# Antibody Fv variants against a MmcQ/YjbR family protein

The target is a MmcQ/YjbR family DNA-binding protein from Bacteroidales.

Target sequence: MNIEEFREYCLSMDGVTEKTPFGKFARRYDSILVFYILDHMFCFVDMDDFTSVTVKSTPEEIAEIRNRHLSVSNPLNQSLRHWIQLNLNGDIPDPEIYTLVQRAYTLVQSKYTPKKNP

Starting Fv, numbered sequentially along each chain: VH: QVQLQQSGPRLVRPSQTLSLTCAISGDSVSSTSSLWSWIRQSPSRGLEWLGRTYYSSRWTNDYAVSVKSRITVNPDTSRNQFTLQLNSVTPEDTALYYCARYGTGKTPSAGAFDYWGQGTLVTVSS VL: QSALTQPASVSGSPGQSITISCTGTSSNIGFLDIVSWYQQHPDKAPKVLLYEVSKRPSGVSSRFSGSKSGNTASLTISGLQAEDQADYHCSSYDESAKYVFGGGTKLTVL

Co-folded model of the target and the binder:
């Protein structure tokens, strides 16, 4: 996949917005594109070096993904408890990457959707 | 040189609104390389970031969770300044208040609060 | 109840090196390298010492250095001088709280 195909996929999901939010705070993050649902981040990529996709997840799912695949890393070289970096063009098929992005979207959406009273 | 000059009342009664102004020289409040913040300091809490306003395609405000129900930070482009309004104050809002610029440009201190106002000690008391 | 934890005080003698820690979480210190340090002398506004963890603005002595590992950032002052006696504050971008400061550290030069 390429960055335009990936962007189009993320933006096709209901309510998704994109921003480059970190460059204002540090120039080395100028190219980090972040996808949001309900004003919360669920996925981010580097537009200038599109070699990976980082997704929000649970510690349990992250452990499962690391057990299944070698093409994973610590996002931003940080050991984050709820994020995993999926390296492209390795042992993770593109359809599974899209599935994990969808799971990240659903995870964040379900966490922050306001509960309506009956 | 960027300079930030604060003004406003130093005594505010409980339940009233604390209002402060920060006048900017040497930069523009609408600069796309600058974020404009209010920060307060007390012996019990140290430095506490309260909120900011900045222009990036549109005006954006971000507020600290602890005050977000009571705070407003507004730019004033015609006077090149920005303001703090903190509603429903209590004695716990007594603090030394600073305005500050967060620089994002090519300057040596980009990515930090590189210019600060002189500070305004605000007392909330009956 | 500062979002970032710093020791309340540290002390050192002239010529020594000291380190001040700043511990947060994976939503702030551990998330991005948007971490800065400020020196504050009595009755003065804070002055930036470091930004982006370890970068020094023009005019800041190379005696001040910074690092980060996991959720902890560190400020090291080498060749301690009497003028370094001040309060030191860390700060970070935060995913949820937007921006946070530490509680501050008073450095005494003995």
């Amino acid at each position: 996949m390429n960055i335009e195909e990936f962007r189009e996929y993320c933006l096709s999901m209901d309510g998704v917005t994109e921003k480059t939010p970190f460059g204002k705070f540090a120039r080395r993050y100028d190219s980090i594109l972040v996808f949001y649902i309900l004003d919360h981040m669920f996925c981010f990529v580097d537009m200038d070096d599109f070699t990976s996709v980082t997704v929000k997840s649970t510690p349990e799912e992250i452990a499962e993904i690391r057990n299944r695949h070698l093409s994973v890393s610590n996002p931003l070289n940080q050991s984050l408890r709820h994020w995993i970096q999926l390296n492209l063009n390795g042992d993770i098929p593109d359809p599974e990457i899209y599935t994990l992005v969808q799971r990240a979207y659903t995870l964040v959406q379900s966490k922050y959707t306001p509960k309506k009273n009956p | 040189q960027v300079q930030l000059q604060q003004s406003g009342p130093r005594l505010v009664r409980p339940s009233q609104t604390l209002s402060l102004t920060c006048a900017i020289s040497g930069d523009s409040v609408s600069s796309t390389s600058s974020l404009w913040s209010w920060i307060r300091q007390s012996p019990s809490r140290g430095l506490e970031w309260l909120g900011r306003t900045y222009y990036s395609s549109r005006w954006t405000n971000d507020y600290a969770v602890s005050v977000k129900s009571r705070i407003t930070v507004n730019p004033d482009t015609s006077r090149n300044q920005f303001t703090l309004q903190l509603n429903s104050v209590t004695p716990e809002d007594t603090a030394l208040y600073y305005c500050a610029r967060y620089g994002t440009g090519k300057t040596p201190s980009a990515g930090a609060f590189d210019y600060w106002g002189q500070g305004t000690l605000v007392t909330v008391s009956s | 109840q500062s979002a970032l934890t710093q020791p309340a005080s540290v002390s050192g003698s002239p010529g020594q090196s000291i380190t001040i820690s700043c511990t947060g979480t994976s939503s702030n210190i551990g998330f991005l390298d948007i971490v800065s340090w400020y020196q504050q002398h009595p009755d003065k506004a804070p002055k930036v010492l470091l930004y982006e963890v370890s970068k020094r603005p023009s005019g800041v002595s190379s005696r001040f250095s910074g690092s980060k590992s996991g959720n902890t950032a560190s400020l090291t002052i080498s060749g301690l001088q009497a003028e370094d006696q001040a309060d030191y504050h860390c700060s970070s971008y935060d995913e949820s709280a937007k921006y946070v400061f530490g509680g501050g550290t008073k450095l005494t030069v003995l």

All structures and binding outcomes here are computed predictions, not measurements.

## Design 1: heavy Y54→Q

The starting Fv is our template, meaning the best design so far. Its heavy Y54, in CDR-H2, rests against target K24. Mutating it to glutamine is predicted to be unfavorable for binding, so the tyrosine stays.

The variant has no reliable pose to inspect. A ring offers a broad surface for the hydrocarbon stretch of a lysine, and a flexible amide probably replaces that poorly.

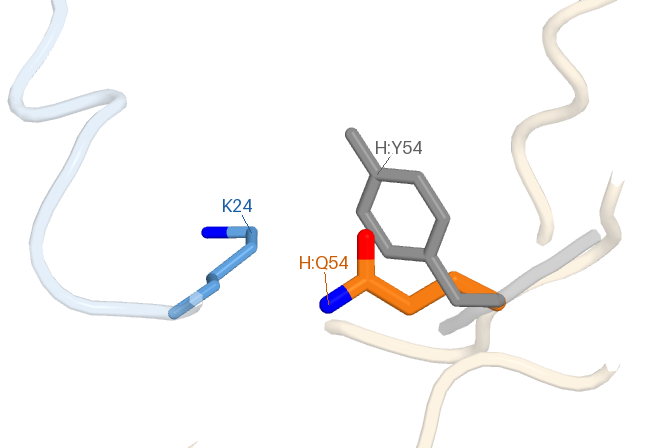
Heavy Y54→Q overlaid on the template's pose, with the old side chain in gray, the new one in orange and target K24 in blue. These views use one predicted model apiece and draw its polar contacts as dashes; the discussion ignores those that don't recur across predictions.

## Design 2: light D33→G

Light D33 in CDR-L1 lies against target R28 and forms a salt bridge with it. It also makes a backbone hydrogen bond to target Y29 and a hydrogen bond to target Q78. The glycine variant, set against the template, is a weaker predicted binder and is dropped.

Its placement is uncertain. Glycine removes the side chain and frees the backbone, so either lost contact or a looser loop could be responsible.

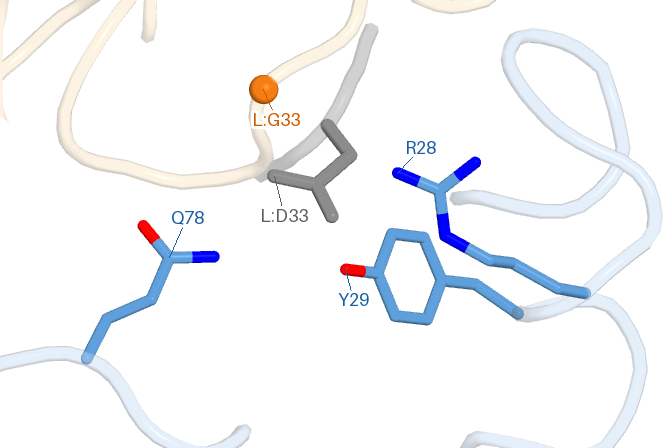
Light D33→G beside target R28, Y29 and Q78.

## Design 3: light F31→V

In the same loop, light F31 sits against a hydrophobic patch formed by target F22, M41 and L80. With valine here, predicted affinity is sharply reduced, and the template stands.

No dependable binding geometry emerges. Valine is also hydrophobic, but it is probably too short to span the patch as the ring does.

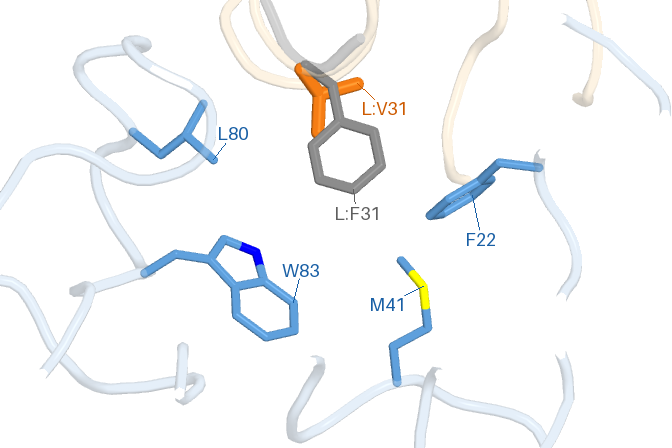
Light F31→V overlaid on the template's pose, with target F22, M41, L80 and W83.

## Design 4: heavy Y102→T

Heavy Y102 in CDR-H3 presses against target F25 and hydrogen-bonds to its backbone. Basically, threonine pushes predicted binding far downward, so it is not kept.

The complex cannot be modelled with confidence. Threonine still has a hydroxyl, but it sits close to the main chain, likely out of reach of the target, and the ring is gone.

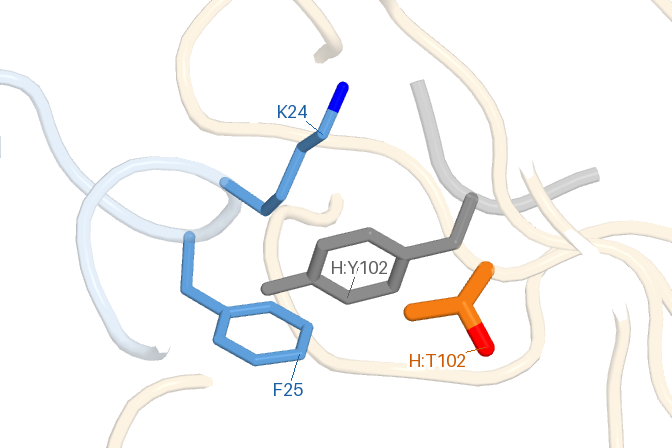
Heavy Y102→T near target K24 and F25.

## Design 5: light D33→Q

Light D33, the salt-bridge partner of target R28, now becomes a neutral glutamine. Against the target, this variant is predicted to perform about on par with the template, which keeps its aspartate.

Light Q33 retains the packing against target R28 and the backbone hydrogen bond to target Y29, but loses the salt bridge and the bond to target Q78. Meanwhile, light F31 gains a backbone hydrogen bond to target Q78, and light K55 comes near the similarly charged target R28. Read alongside glycine, this suggests that having a side chain here matters more than having a charge.

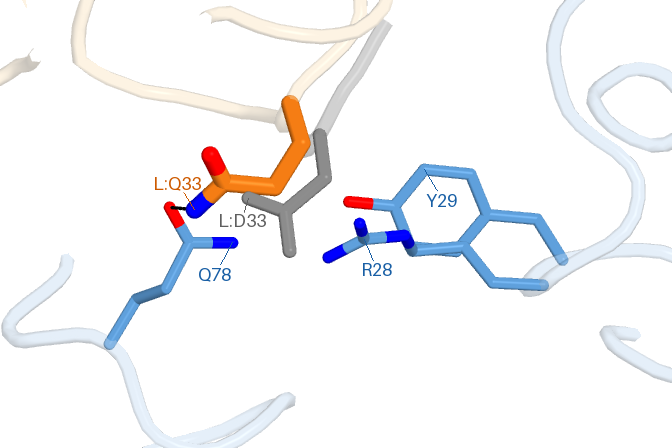
Light D33→Q beside target R28, Y29 and Q78.

## Design 6: light E95→S

Light E95 in CDR-L3 leans on target M41. With serine in its place, modelled engagement of the target wanes steeply, and the glutamate stays.

There is no trustworthy pose for reading new contacts. Serine gives up both reach and negative charge, and this mutation cannot tell us which matters more.

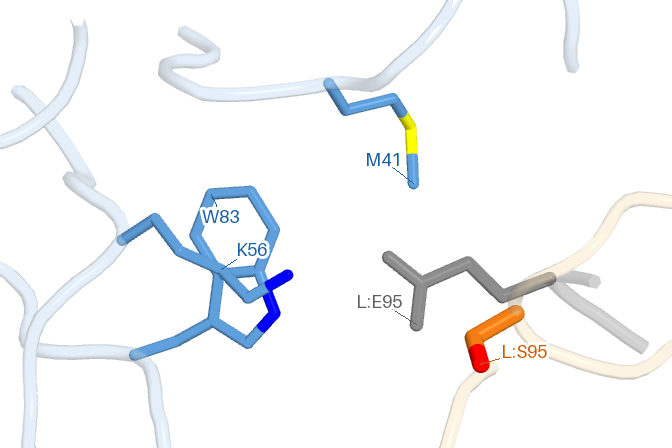
Light E95→S overlaid on the template's pose, with target M41, K56 and W83.

## Design 7: light I34→H

Light I34 in CDR-L1 nestles against target F25 and Y29. Histidine here is computed to be strongly unfavorable, leaving the template as it is.

How this variant would sit is unresolved. A flat, polar imidazole plausibly suits these aromatic neighbors less well than a branched hydrocarbon, since burying its nitrogens without hydrogen-bond partners is costly.

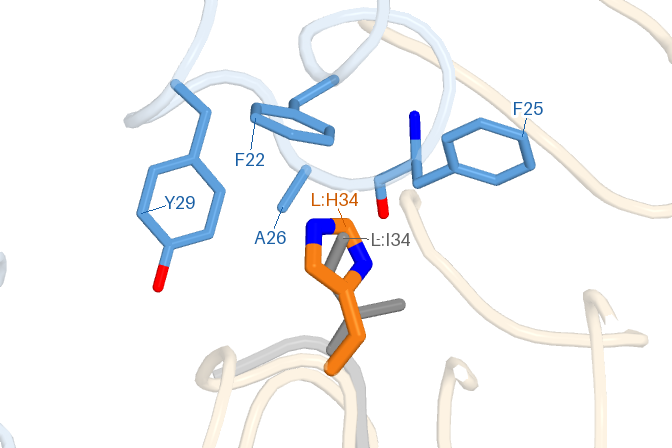
Light I34→H overlaid on the template's pose, with target F22, F25, A26 and Y29.

## Design 8: heavy Y102→Q

Glutamine replaces heavy Y102, which holds target F25 through packing and a bond to its backbone. Set against the template, the variant is expected to be a much weaker binder and is discarded.

Again, no convincing pose results. Glutamine is longer than threonine and can also hydrogen-bond, so a polar group alone seems insufficient. The tyrosine ring probably both supplies packing and positions the hydroxyl.

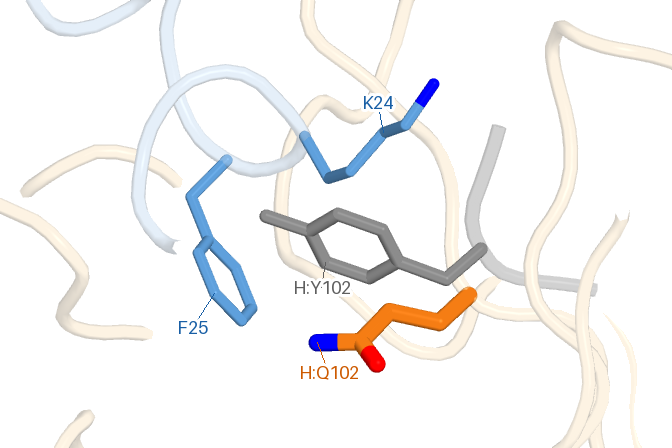
Heavy Y102→Q near target K24 and F25.

## Design 9: light L32→A

Light L32 in CDR-L1 contacts target F22, Y29 and L76. After trimming it to alanine, computed affinity is greatly reduced, so leucine remains.

The variant cannot be placed reliably. A lone methyl group would likely leave a gap among these bulky target side chains.

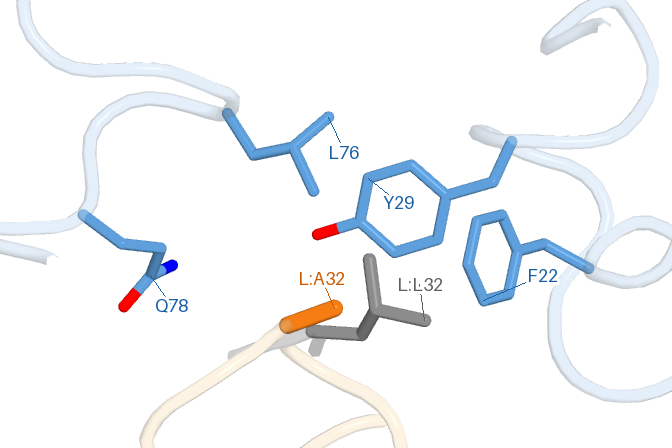
Light L32→A with target F22, Y29, L76 and Q78.

## Design 10: light Y93→L

Light Y93 in CDR-L3 lies against target F22 and F25. Swapping it for leucine pushes predicted binding upward, and this design becomes the template.

Light L93 touches the same phenylalanines, and light Y99 now reaches target F25 too. The smaller, nonpolar side chain may fit better and let the rest of the loop close in. An aromatic target patch does not necessarily need an aromatic partner.

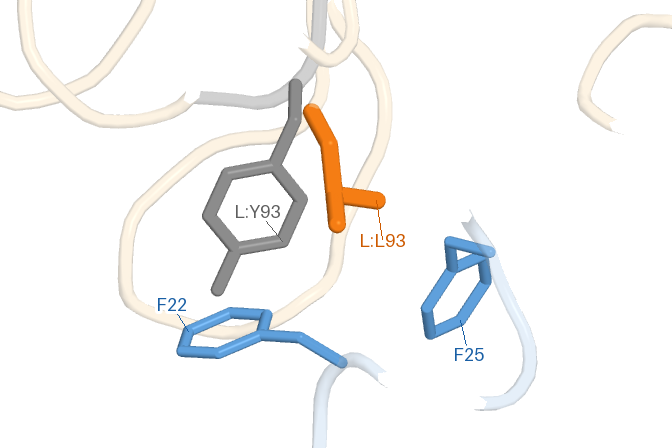
Light Y93→L with target F22 and F25.

## Design 11: heavy S56→D

Heavy S56 in CDR-H2 hydrogen-bonds to target K24 in the starting Fv but has no consistent target contact in the current template. The aspartate variant is predicted to perform better than the template, so it is carried forward along with light L93.

Heavy D56 only grazes target K24, so direct contacts do not explain the gain. Longer-range attraction between the carboxylate and the lysine is one possibility.

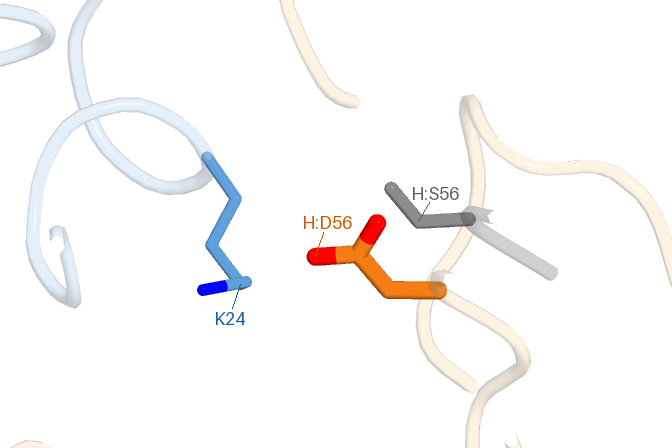
Heavy S56→D near target K24.

## Design 12: light L32→M

Light L32, still against target F22, Y29 and L76, becomes methionine. Modelled engagement of the target persists essentially unchanged, and the template keeps leucine.

Light M32 has the same partners. Elsewhere, light E95 gains a hydrogen bond to target W83, while light A97 loses its contact with target F25. Given the alanine result, this position appears to need hydrophobic bulk, with some freedom in shape.

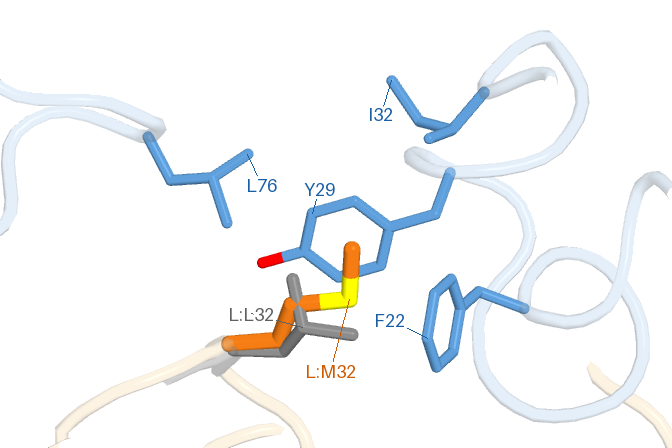
Light L32→M with target F22, Y29, I32 and L76.

## Design 13: light L93→M

Methionine replaces light L93, which rests on target F22 and F25. The prediction is strongly unfavorable, so leucine stays.

Light M93 still touches both rings, so the contacts leave the drop unexplained. Perhaps branched leucine fits this space more precisely than either flexible methionine or larger tyrosine. The same swap is tolerated at light position 32, so how conservative a mutation is depends on its surroundings.

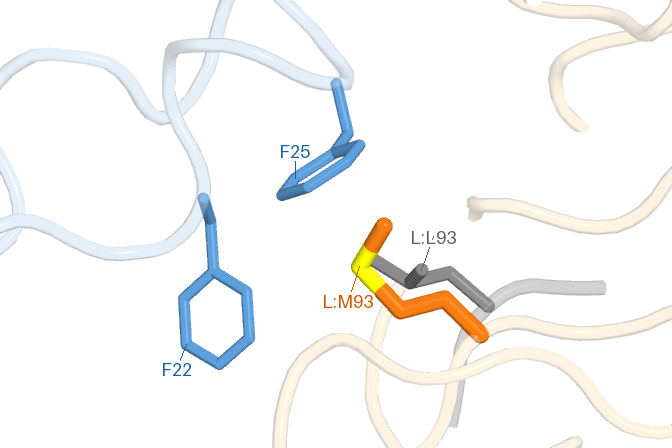
Light L93→M with target F22 and F25.

## Design 14: heavy R52→Y

Heavy R52 in CDR-H2 lies against target F25. The tyrosine variant, compared with the template, is a weaker predicted binder and is not adopted.

Heavy Y52 keeps that contact. Light K68 gains a hydrogen bond to target Q78, but light A97 loses touch with target F25. A rigid ring may disturb the packing there, or arginine may offer a cation–π attraction that tyrosine cannot.

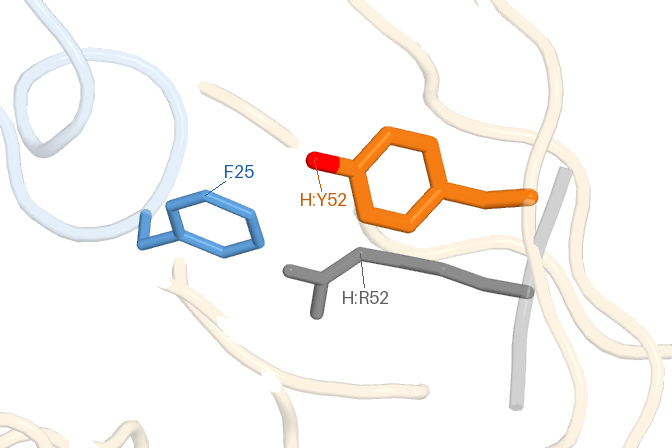
Heavy R52→Y beside target F25.

## The best design: light Y93→L with heavy S56→D

Final Fv: VH: QVQLQQSGPRLVRPSQTLSLTCAISGDSVSSTSSLWSWIRQSPSRGLEWLGRTYYDSRWTNDYAVSVKSRITVNPDTSRNQFTLQLNSVTPEDTALYYCARYGTGKTPSAGAFDYWGQGTLVTVSS VL: QSALTQPASVSGSPGQSITISCTGTSSNIGFLDIVSWYQQHPDKAPKVLLYEVSKRPSGVSSRFSGSKSGNTASLTISGLQAEDQADYHCSSLDESAKYVFGGGTKLTVL

This design is predicted to bind far better than the starting Fv, with moderate confidence in its modelled interface.

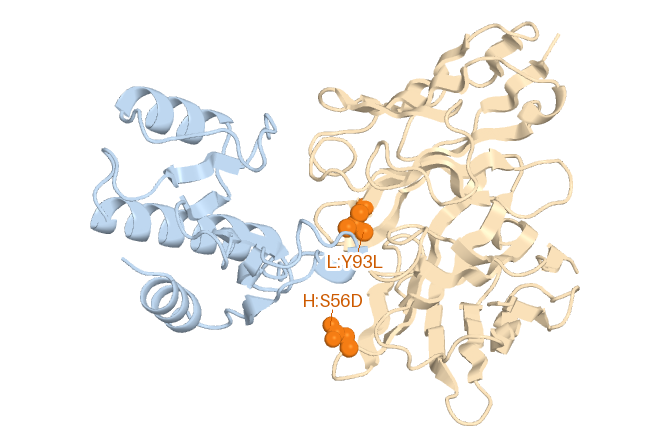
The whole final complex, with the target in pale blue, the Fv in pale orange and the side chains changed by light Y93→L and heavy S56→D as orange spheres.

## What this target wants from a binder

The predictions favor close hydrophobic packing around target F22, F25 and Y29. On the light chain, that means a large ring at F31, leucine or methionine at 32, isoleucine at 34, and leucine over tyrosine or methionine at 93. On the heavy chain, target F25 is best served by Y102, with its ring and hydroxyl, and by R52.

Around that core, they favor aromatic heavy Y54 and acidic heavy D56 near target K24, and either aspartate or glutamine at light 33 against target R28. They also favor light E95, which forms a salt bridge with target K56 in the final model.

The changes they disfavor are cutting light 31, 32, 33 or 95 down to smaller residues, trading heavy Y54 or Y102 for nonaromatic polar side chains, and placing histidine at light 34, methionine at light 93 or tyrosine at heavy 52.